Substitutions in a nanobody designed against a Pelagibacterium DUF2007 protein

A histidine at the end of a helix marks the site studied here on the DUF2007 domain-containing protein from Pelagibacterium. The rest of the site is mostly helical, rich in leucine and alanine, and includes an aspartate.

Target sequence: MTDYETILYVERESVARLMVTALRAHGFTPREIADGGLPGIGTGLTGKGLAIAVPTHEARDAQPLAEALLKDMIAR

Starting nanobody (VHH) sequence: EVQLVESGGGLVQPGRSLTLSCAASGFNLSTATSGWYRQAPGKQRELVAAIYGDFTRLADSVKGRFTISRDNAKNSIYLQMNSLRPEDTALYYCAALDLSTVAEYWGQGTQVTVSS

The two are predicted to dock like this:
């Protein structure tokens, strides 16, 4: 049974999809973004943006990578 | 024109070492997340090692034996494979996700065969 933990929020769907792709490239298993273009709808999406979640056992290793990736994606 | 060119594969005896190299052209690895993947016959492709900035990750099956590194001046990544075992036999791919263009690139692969 896999428990998921949100490791960060992003503001845009395009950033969320790239984040999931990049995390998978590093061997993490983030929760899938739902079809129809609204990632994380049932998983914690609120006024905080789009949730990026990974299994709890991956969260410690995934979080610093995700933060570094987000910085570069926003800085463009 | 973007290319990833792997080298360093071959046939080696168990317990020996190999170094794989992957040289990128047409984009900078400094703005990419990149790494090594492998696929053995009858198995799905799996991550071996990944690197982004100072962050690295190794598959559990190779921790303590393999090391990944990047040389930004040569625009290359490397996989040092020590204490090779028959189960490490696979086609090894270099791959990169260029965050600036949202483009994923793959090399053609280099075969590593570990056999006594």
């Amino acid at each position: 049974m896999t428990d998921y933990e949100t490791i960060l929020y992003v503001e845009r769907e395009s950033v969320a999809r790239l984040m999931v792709t990049a995390l998978r490239a590093h061997g993490f298993t983030p929760r899938e973004i739902a079809d129809g273009g609204l990632p994380g709808i049932g998983t914690g999406l609120t006024g905080k943006g789009l949730a990026i979640a990974v299994p709890t056992h991956e969260a410690r290793d995934a979080q610093p990578l995700a933060e570094a990736l987000l910085k570069d994606m926003i800085a463009r | 024109e973007v290319q990833l060119v792997e080298s360093g594969g071959g046939l080696v005896q168990p317990g020996r070492s190999l170094t794989l190299s992957c040289a990128a052209s047409g984009f900078n690895l400094s703005t990419a997340t990149s790494g090594w993947y492998r696929q053995a016959p009858g198995k799905q492709r799996e991550l071996v090692a990944a690197i982004y900035g100072d962050f690295t990750r190794l598959a559990d099956s190779v921790k303590g034996r393999f090391t990944i590194s990047r040389d930004n001046a040569k625009n290359s990544i490397y996989l040092q494979m020590n204490s090779l075992r028959p189960e490490d036999t696979a086609l090894y791919y270099c791959a990169a996700l260029d965050l600036s263009t949202v483009a994923e690139y793959w090399g053609q692969g280099t075969q590593v065969t570990v056999s006594s």

All structures and outcomes are computed rather than measured, so every statement about binding is a prediction. Numbering runs sequentially along each chain and follows no antibody scheme.

In the starting design, binder residues T33, L47, A50 and R57 surround the target's histidine, H26, while framework Y37 hydrogen-bonds to the backbone of target A25. The binder's CDR2 loop places Y52 and F55 against target L65, and its CDR3 loop covers target L18. Each candidate is built from the running best, initially this design.

The first candidate carries S100R and V102F in CDR3, where S100 only grazes target R76 and V102 rests on target L18. The model suggests that it may well bind more tightly than the starting design, and both substitutions are carried forward. R100 forms a salt bridge with target D72, F102 reaches target S14 as well as L18, and binder F55 gains contact with target A68. Either the charge pairing or the larger nonpolar surface could supply the gain.

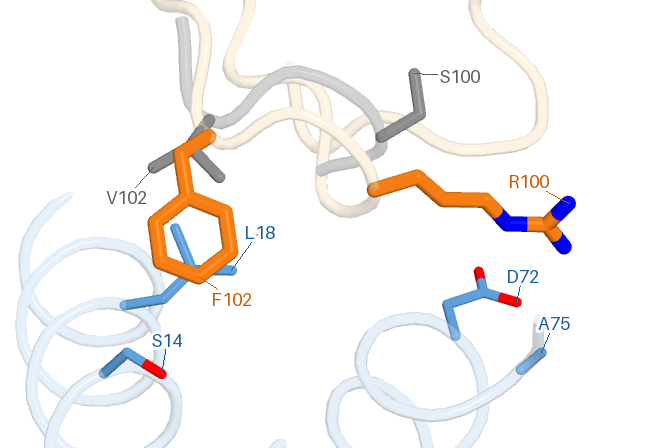
Binder S100R and V102F near target S14, L18, D72 and A75, with old side chains gray, new ones orange and target residues blue. The close-ups each come from a single predicted structure, whose polar contacts are dashed; some don't hold up in repeat predictions, and the text doesn't count them.

N28T and T33Q both fall in CDR1. N28 has no lasting target contact, whereas T33 lies against target A22 and hydrogen-bonds to H26. The binder bearing them is predicted to underperform the running best by a wide margin. It cannot be placed reliably on the target, so its contacts are unknown. The longer glutamine may fit poorly in this setting, but neither substitution is isolated.

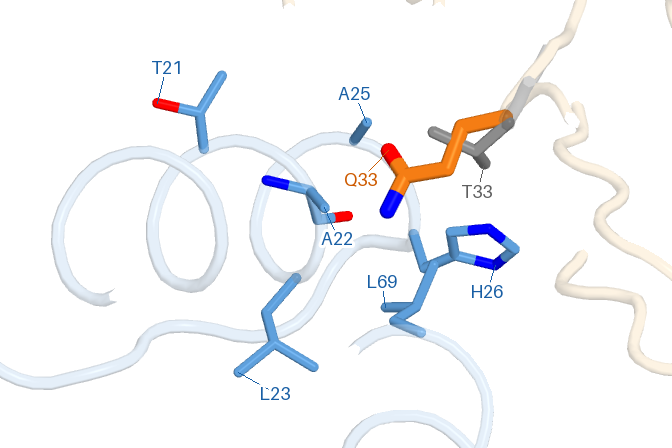
T33Q, overlaid on the earlier design's pose, with target A22, A25, H26 and L69.

The next candidate pairs T33Q with L97I in CDR3, where L97 touches target L18, T21 and A22. In the model, this binder binds far more weakly than the running best. No dependable binding position emerges. Suspicion falls on T33Q, which it shares with the previous candidate, although the accompanying substitution could matter each time.

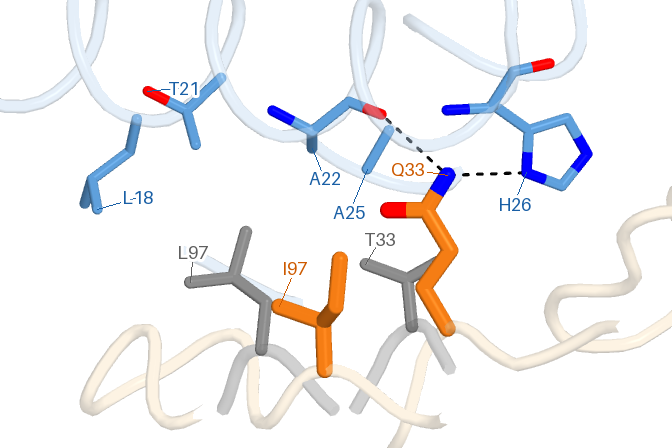
T33Q and L97I beside target L18, T21, A22, A25 and H26.

T31S in CDR1 comes with Y52M in CDR2. T31 merely brushes target D72, while Y52 lies across target L65, A68, L69 and D72 and hydrogen-bonds to D72 and the A68 backbone. Predicted affinity, set against the running best, comes out far behind. The arrangement of the complex is uncertain. Methionine lacks both the ring and the hydroxyl of tyrosine, a plausible cause, though T31S is not excluded.

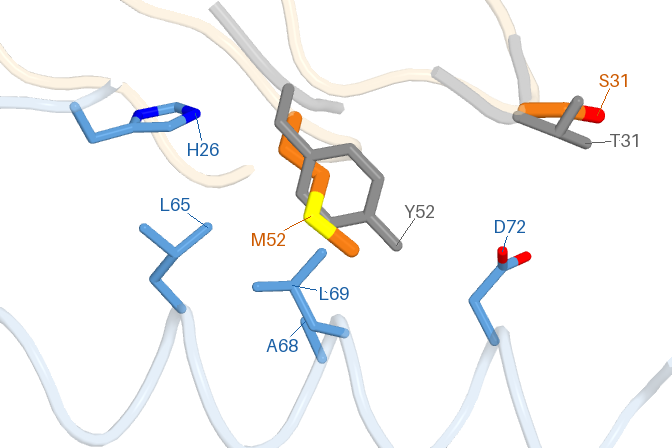
Y52M and T31S with target H26, L65, A68, L69 and D72.

F55V and R57W both alter CDR2. F55 sits against target P64, L65 and A68, and R57 touches target H26 and F28 and hydrogen-bonds to the H26 backbone. Computed binding is severely impaired. The model finds no convincing placement. Valine may be too small to cover the helix, and tryptophan may not reproduce the flexible reach of arginine, but their shares cannot be separated.

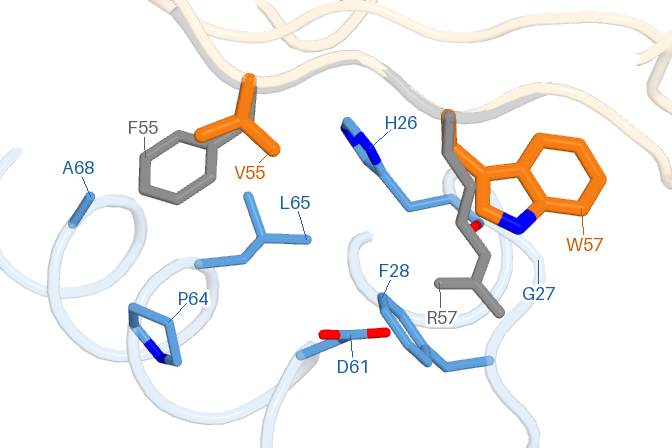
F55V and R57W, overlaid on the earlier design's pose, with target H26, F28, P64, L65 and A68.

Another candidate combines T33N, next to target H26, with L99Y in CDR3, where L99 contacts target L69, D72 and M73. Its predicted affinity appears much lower than that of the running best. Without a trustworthy structure, the reason is conjecture: tyrosine may crowd the leucine's space, or asparagine may miss the contacts that threonine makes.

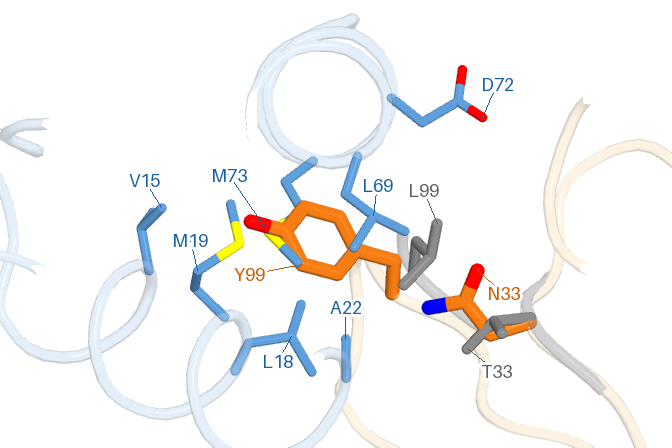
T33N and L99Y, overlaid on the earlier design's pose, with target L18, A22, L69, D72 and M73.

T56I in CDR2 and T101E in CDR3 replace threonines that make no steady contact with the target. By prediction, this candidate may well bind more tightly than the running best, and both substitutions are kept. Neither new side chain engages the target consistently either, so the contacts do not explain the gain.

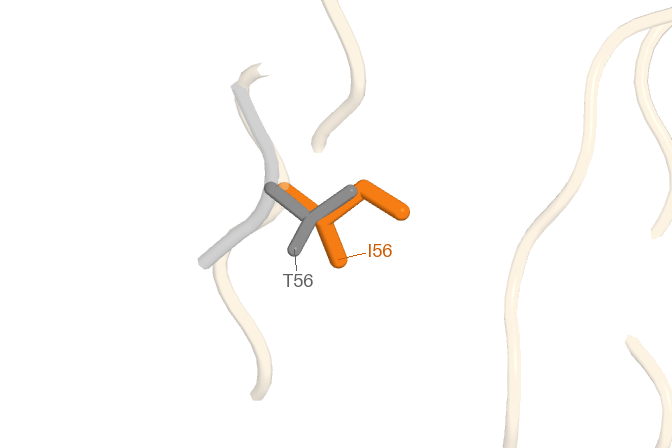
T56I, with no target residue near enough to be drawn.

G53Y adds a side chain at a CDR2 position with no stable target contact, and L97I accompanies it, opposite target L18, T21 and A22. The binder bearing both is predicted to outperform the running best and takes its place. Y53 lies against target D72 and hydrogen-bonds to it, while I97 retains the leucine's partners. Binder F102 gains target M73, and binder T33 loses target A22. The new bond is a plausible source of the gain, though unproven, and isoleucine at 97 is at least tolerated here.

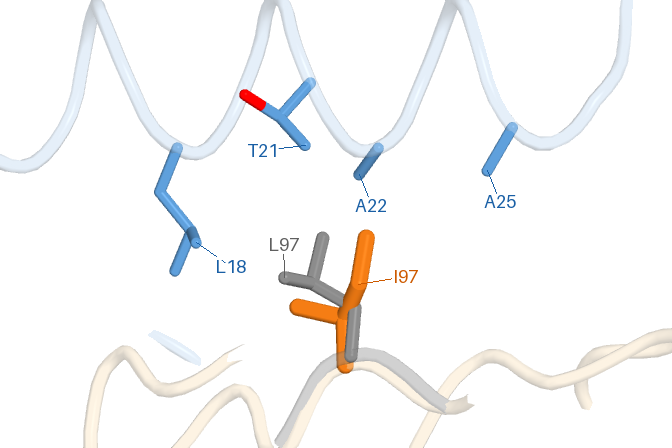
L97I facing target L18, T21, A22 and A25.

T33Q is now evaluated alone, replacing a threonine that hydrogen-bonds to target H26 and touches L69. This binder is expected to bind more strongly than the running best, and the substitution is carried forward. Q33 keeps a bond to H26 and also reaches target A25, touching it and hydrogen-bonding to its backbone. Binder Y37 now leans on A25 too, the backbone of binder F55 bonds to H26, and binder R57 shifts its bond from the backbone of target H26 to that of G27.

The longer amide side chain probably helps by bridging neighboring target residues. Yet T33Q fares badly earlier, even alongside L97I. The present design differs from that candidate only by G53Y, T56I and T101E, so the benefit seems to depend on one or more of them.

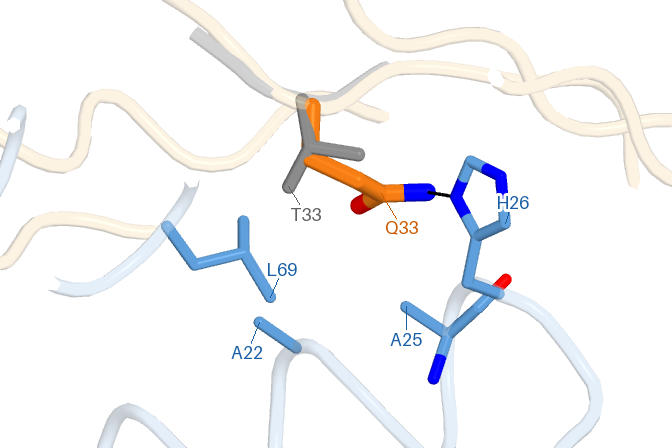
T33Q with target A22, A25, H26 and L69.

L99I moves the branch point of a CDR3 side chain that now contacts target L18, L69, D72 and M73. Modeled affinity comes out about even with the running best, which retains L99. I99 keeps all those partners except L18, with which binder I97 also loses touch. Binder R57 exchanges its bond to target G27 for simple contact and gains a salt bridge to target D61, and binder R100 settles against D72. These losses and gains may cancel.

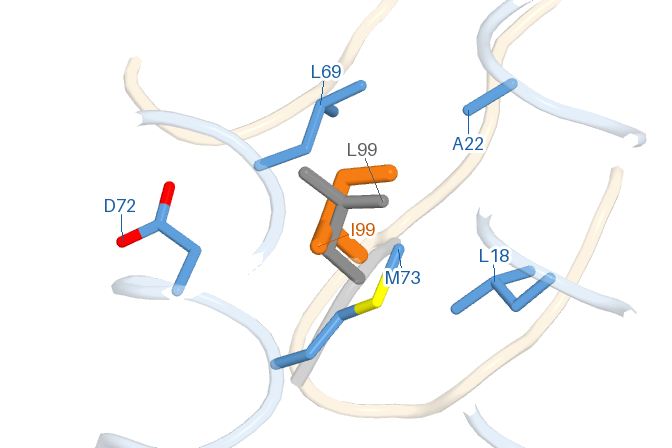
L99I among target L18, A22, L69, D72 and M73.

Y52I and R57M arrive together in CDR2. Y52 covers target L65, A68 and L69 and bonds to A68 and D72, while R57 touches target H26 and F28 and bonds to the G27 backbone. Predicted binding is greatly impaired. The binder has no well-defined position. Neither new side chain can replace those hydrogen bonds, and either substitution could be responsible.

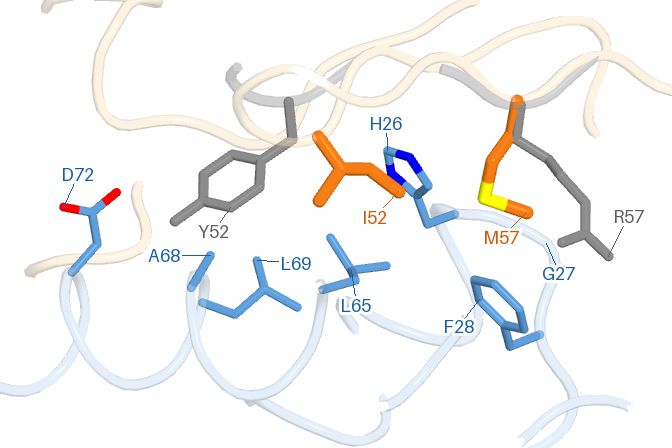
Y52I and R57M, overlaid on the earlier design's pose, with target H26, G27, F28, L65, A68 and D72.

Y52L changes only the tyrosine that lies across target L65, A68 and L69. The computed affinity appears far lower than that of the running best. No credible complex is obtained. Since leucine is also hydrophobic, the position probably requires something more, such as the flat ring, its hydroxyl or both.

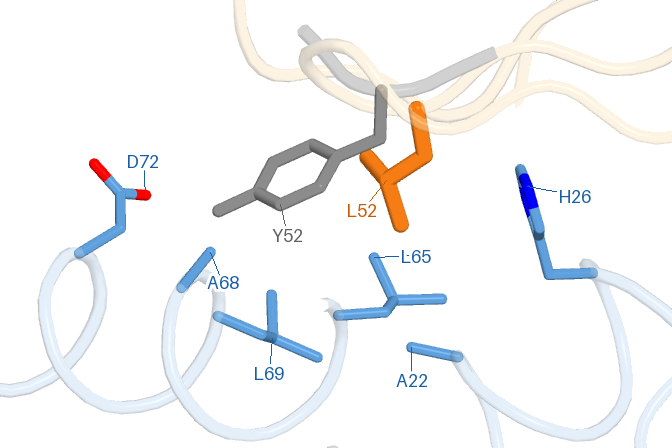
Y52L with target H26, L65, A68, L69 and D72.

Y52E puts a carboxylate in place of the same ring, whose hydroxyl bonds to target D72. Taken alone, this substitution may well make the binder hold far less tightly than the running best, according to the model. Its contacts cannot be assigned with confidence. A negative charge would plausibly be unwelcome both among the target's leucines and beside D72.

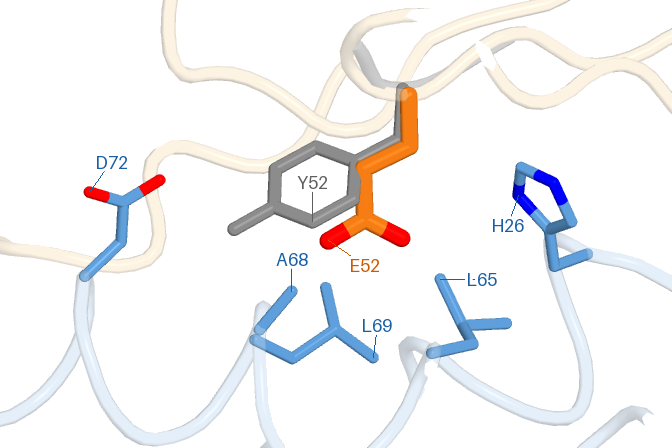
Y52E, overlaid on the earlier design's pose, with target L65, A68, L69 and D72.

I56W enlarges a CDR2 residue that only skims target H26. The binder bearing it is predicted to fall well short of the running best. W56 still hardly meets H26, but contacts shift elsewhere. Binder Y37 loses its hydrogen bond and packing with target A25, binder Q33 leans on target A22 and H26 instead of A25, and binder Y52 gains a bond to the target L69 backbone. The bulky ring may act indirectly, disturbing the fit around A25.

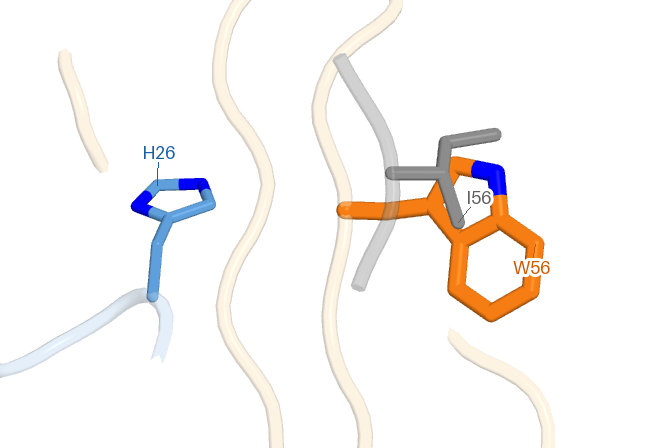
I56W beside target H26.

Y52Q offers a neutral amide where tyrosine covers target L65, A68 and L69 and bonds to D72. This binder is predicted to bind much more weakly than the running best. Its orientation on the target is unresolved. Glutamine can form hydrogen bonds without adding charge, so that capacity alone seems insufficient without the reach and surface of the ring.

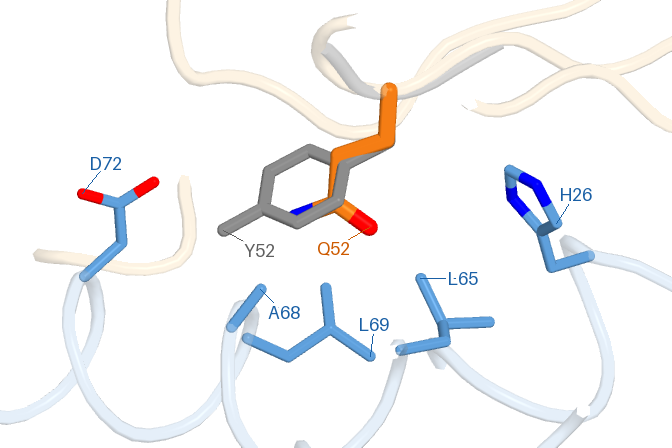
Y52Q, overlaid on the earlier design's pose, with target H26, L65, A68, L69 and D72.

F102V restores the starting residue in CDR3, where phenylalanine contacts target S14, V15, L18 and M73. Predicted affinity, set against the running best, comes out behind. V102 reaches only L18, and binder I97 loses its own contact with L18, although binder R57 picks up contact with target G27. This reversal supports a contribution from F102 itself, probably because its ring spans both target helices.

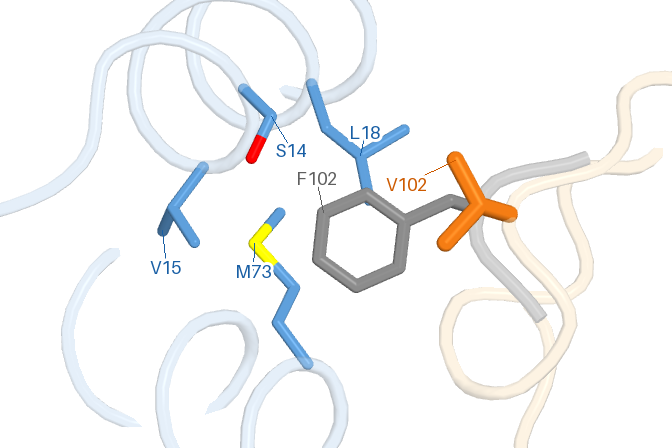
F102V with target S14, V15, L18 and M73.

Y52L is next combined with F55W. Both original rings rest on target L65 and A68, and F55 also touches target P64 and bonds to H26 through its own backbone. In the model, binding is heavily impaired. No reliable geometry results. A larger ring at 55 evidently does not compensate for the missing tyrosine, and because Y52L is so damaging alone, little can be inferred about F55W itself.

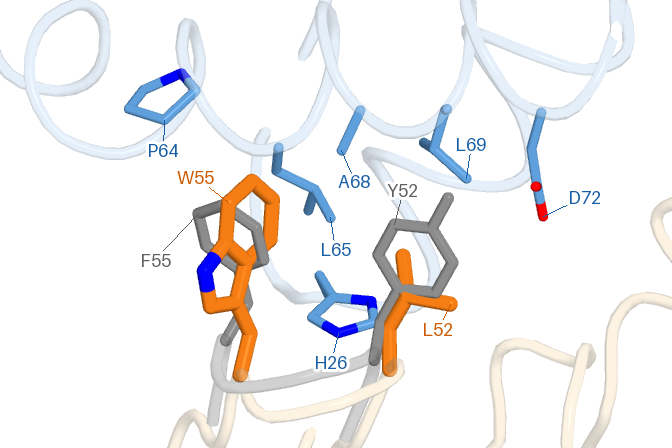
Y52L and F55W with target H26, P64, L65, A68, L69 and D72.

I51S in CDR2 is paired with I97F in CDR3. I51 has only marginal contact with target H26, while I97 fits against target L18, T21 and A22. The candidate's modeled affinity seems far lower than that of the running best. Its placement is too uncertain to interpret. Phenylalanine may be too large against this helix, or serine may weaken the hydrophobic support of CDR2.

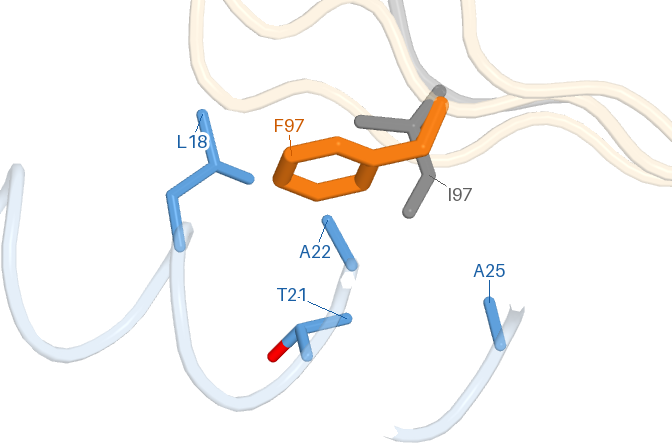
I97F, overlaid on the earlier design's pose, with target L18, T21, A22 and A25.

The best design overall is the one produced by the single T33Q substitution. It carries T33Q, G53Y, T56I, L97I, S100R, T101E and V102F, has a confidently modeled interface, and is predicted to bind far better than the starting design.

Final sequence: EVQLVESGGGLVQPGRSLTLSCAASGFNLSTAQSGWYRQAPGKQRELVAAIYYDFIRLADSVKGRFTISRDNAKNSIYLQMNSLRPEDTALYYCAAIDLREFAEYWGQGTQVTVSS

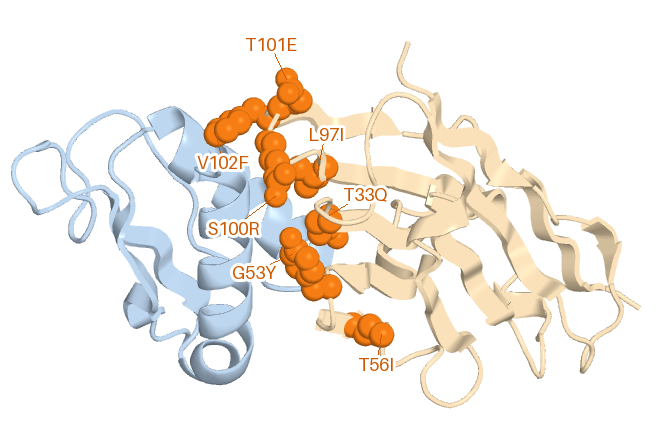
The whole final complex, with the target pale blue, the binder pale orange and side chains that differ from the start as orange spheres.

The predictions favor a binder that covers the target's nonpolar helical face and makes polar contacts around target H26 and D72. The clearest preference is for tyrosine at binder position 52, which combines a ring over target L65, A68 and L69 with hydrogen bonding. Phenylalanine at 102 is favored over valine. Binder F55 and medium aliphatic side chains at 97 and 99 complete the cover, with leucine and isoleucine about equal at 99.

Around target A25, H26 and G27, the favored design uses the hydrogen-bonding side chains of binder Q33, Y37 and R57, with the small A50 against the histidine. Glutamine at 33 helps only in the later background. Binder Y53 and R100 offer target D72 a hydrogen bond and a positive charge, though neither is tested alone. The predictions argue against aliphatic, acidic or amide replacements for Y52 and against tryptophan at 56. More tentatively, since the evidence comes from paired substitutions, they also disfavor aromatic rings at 97 or 99, a smaller side chain at 55 and the removal of R57.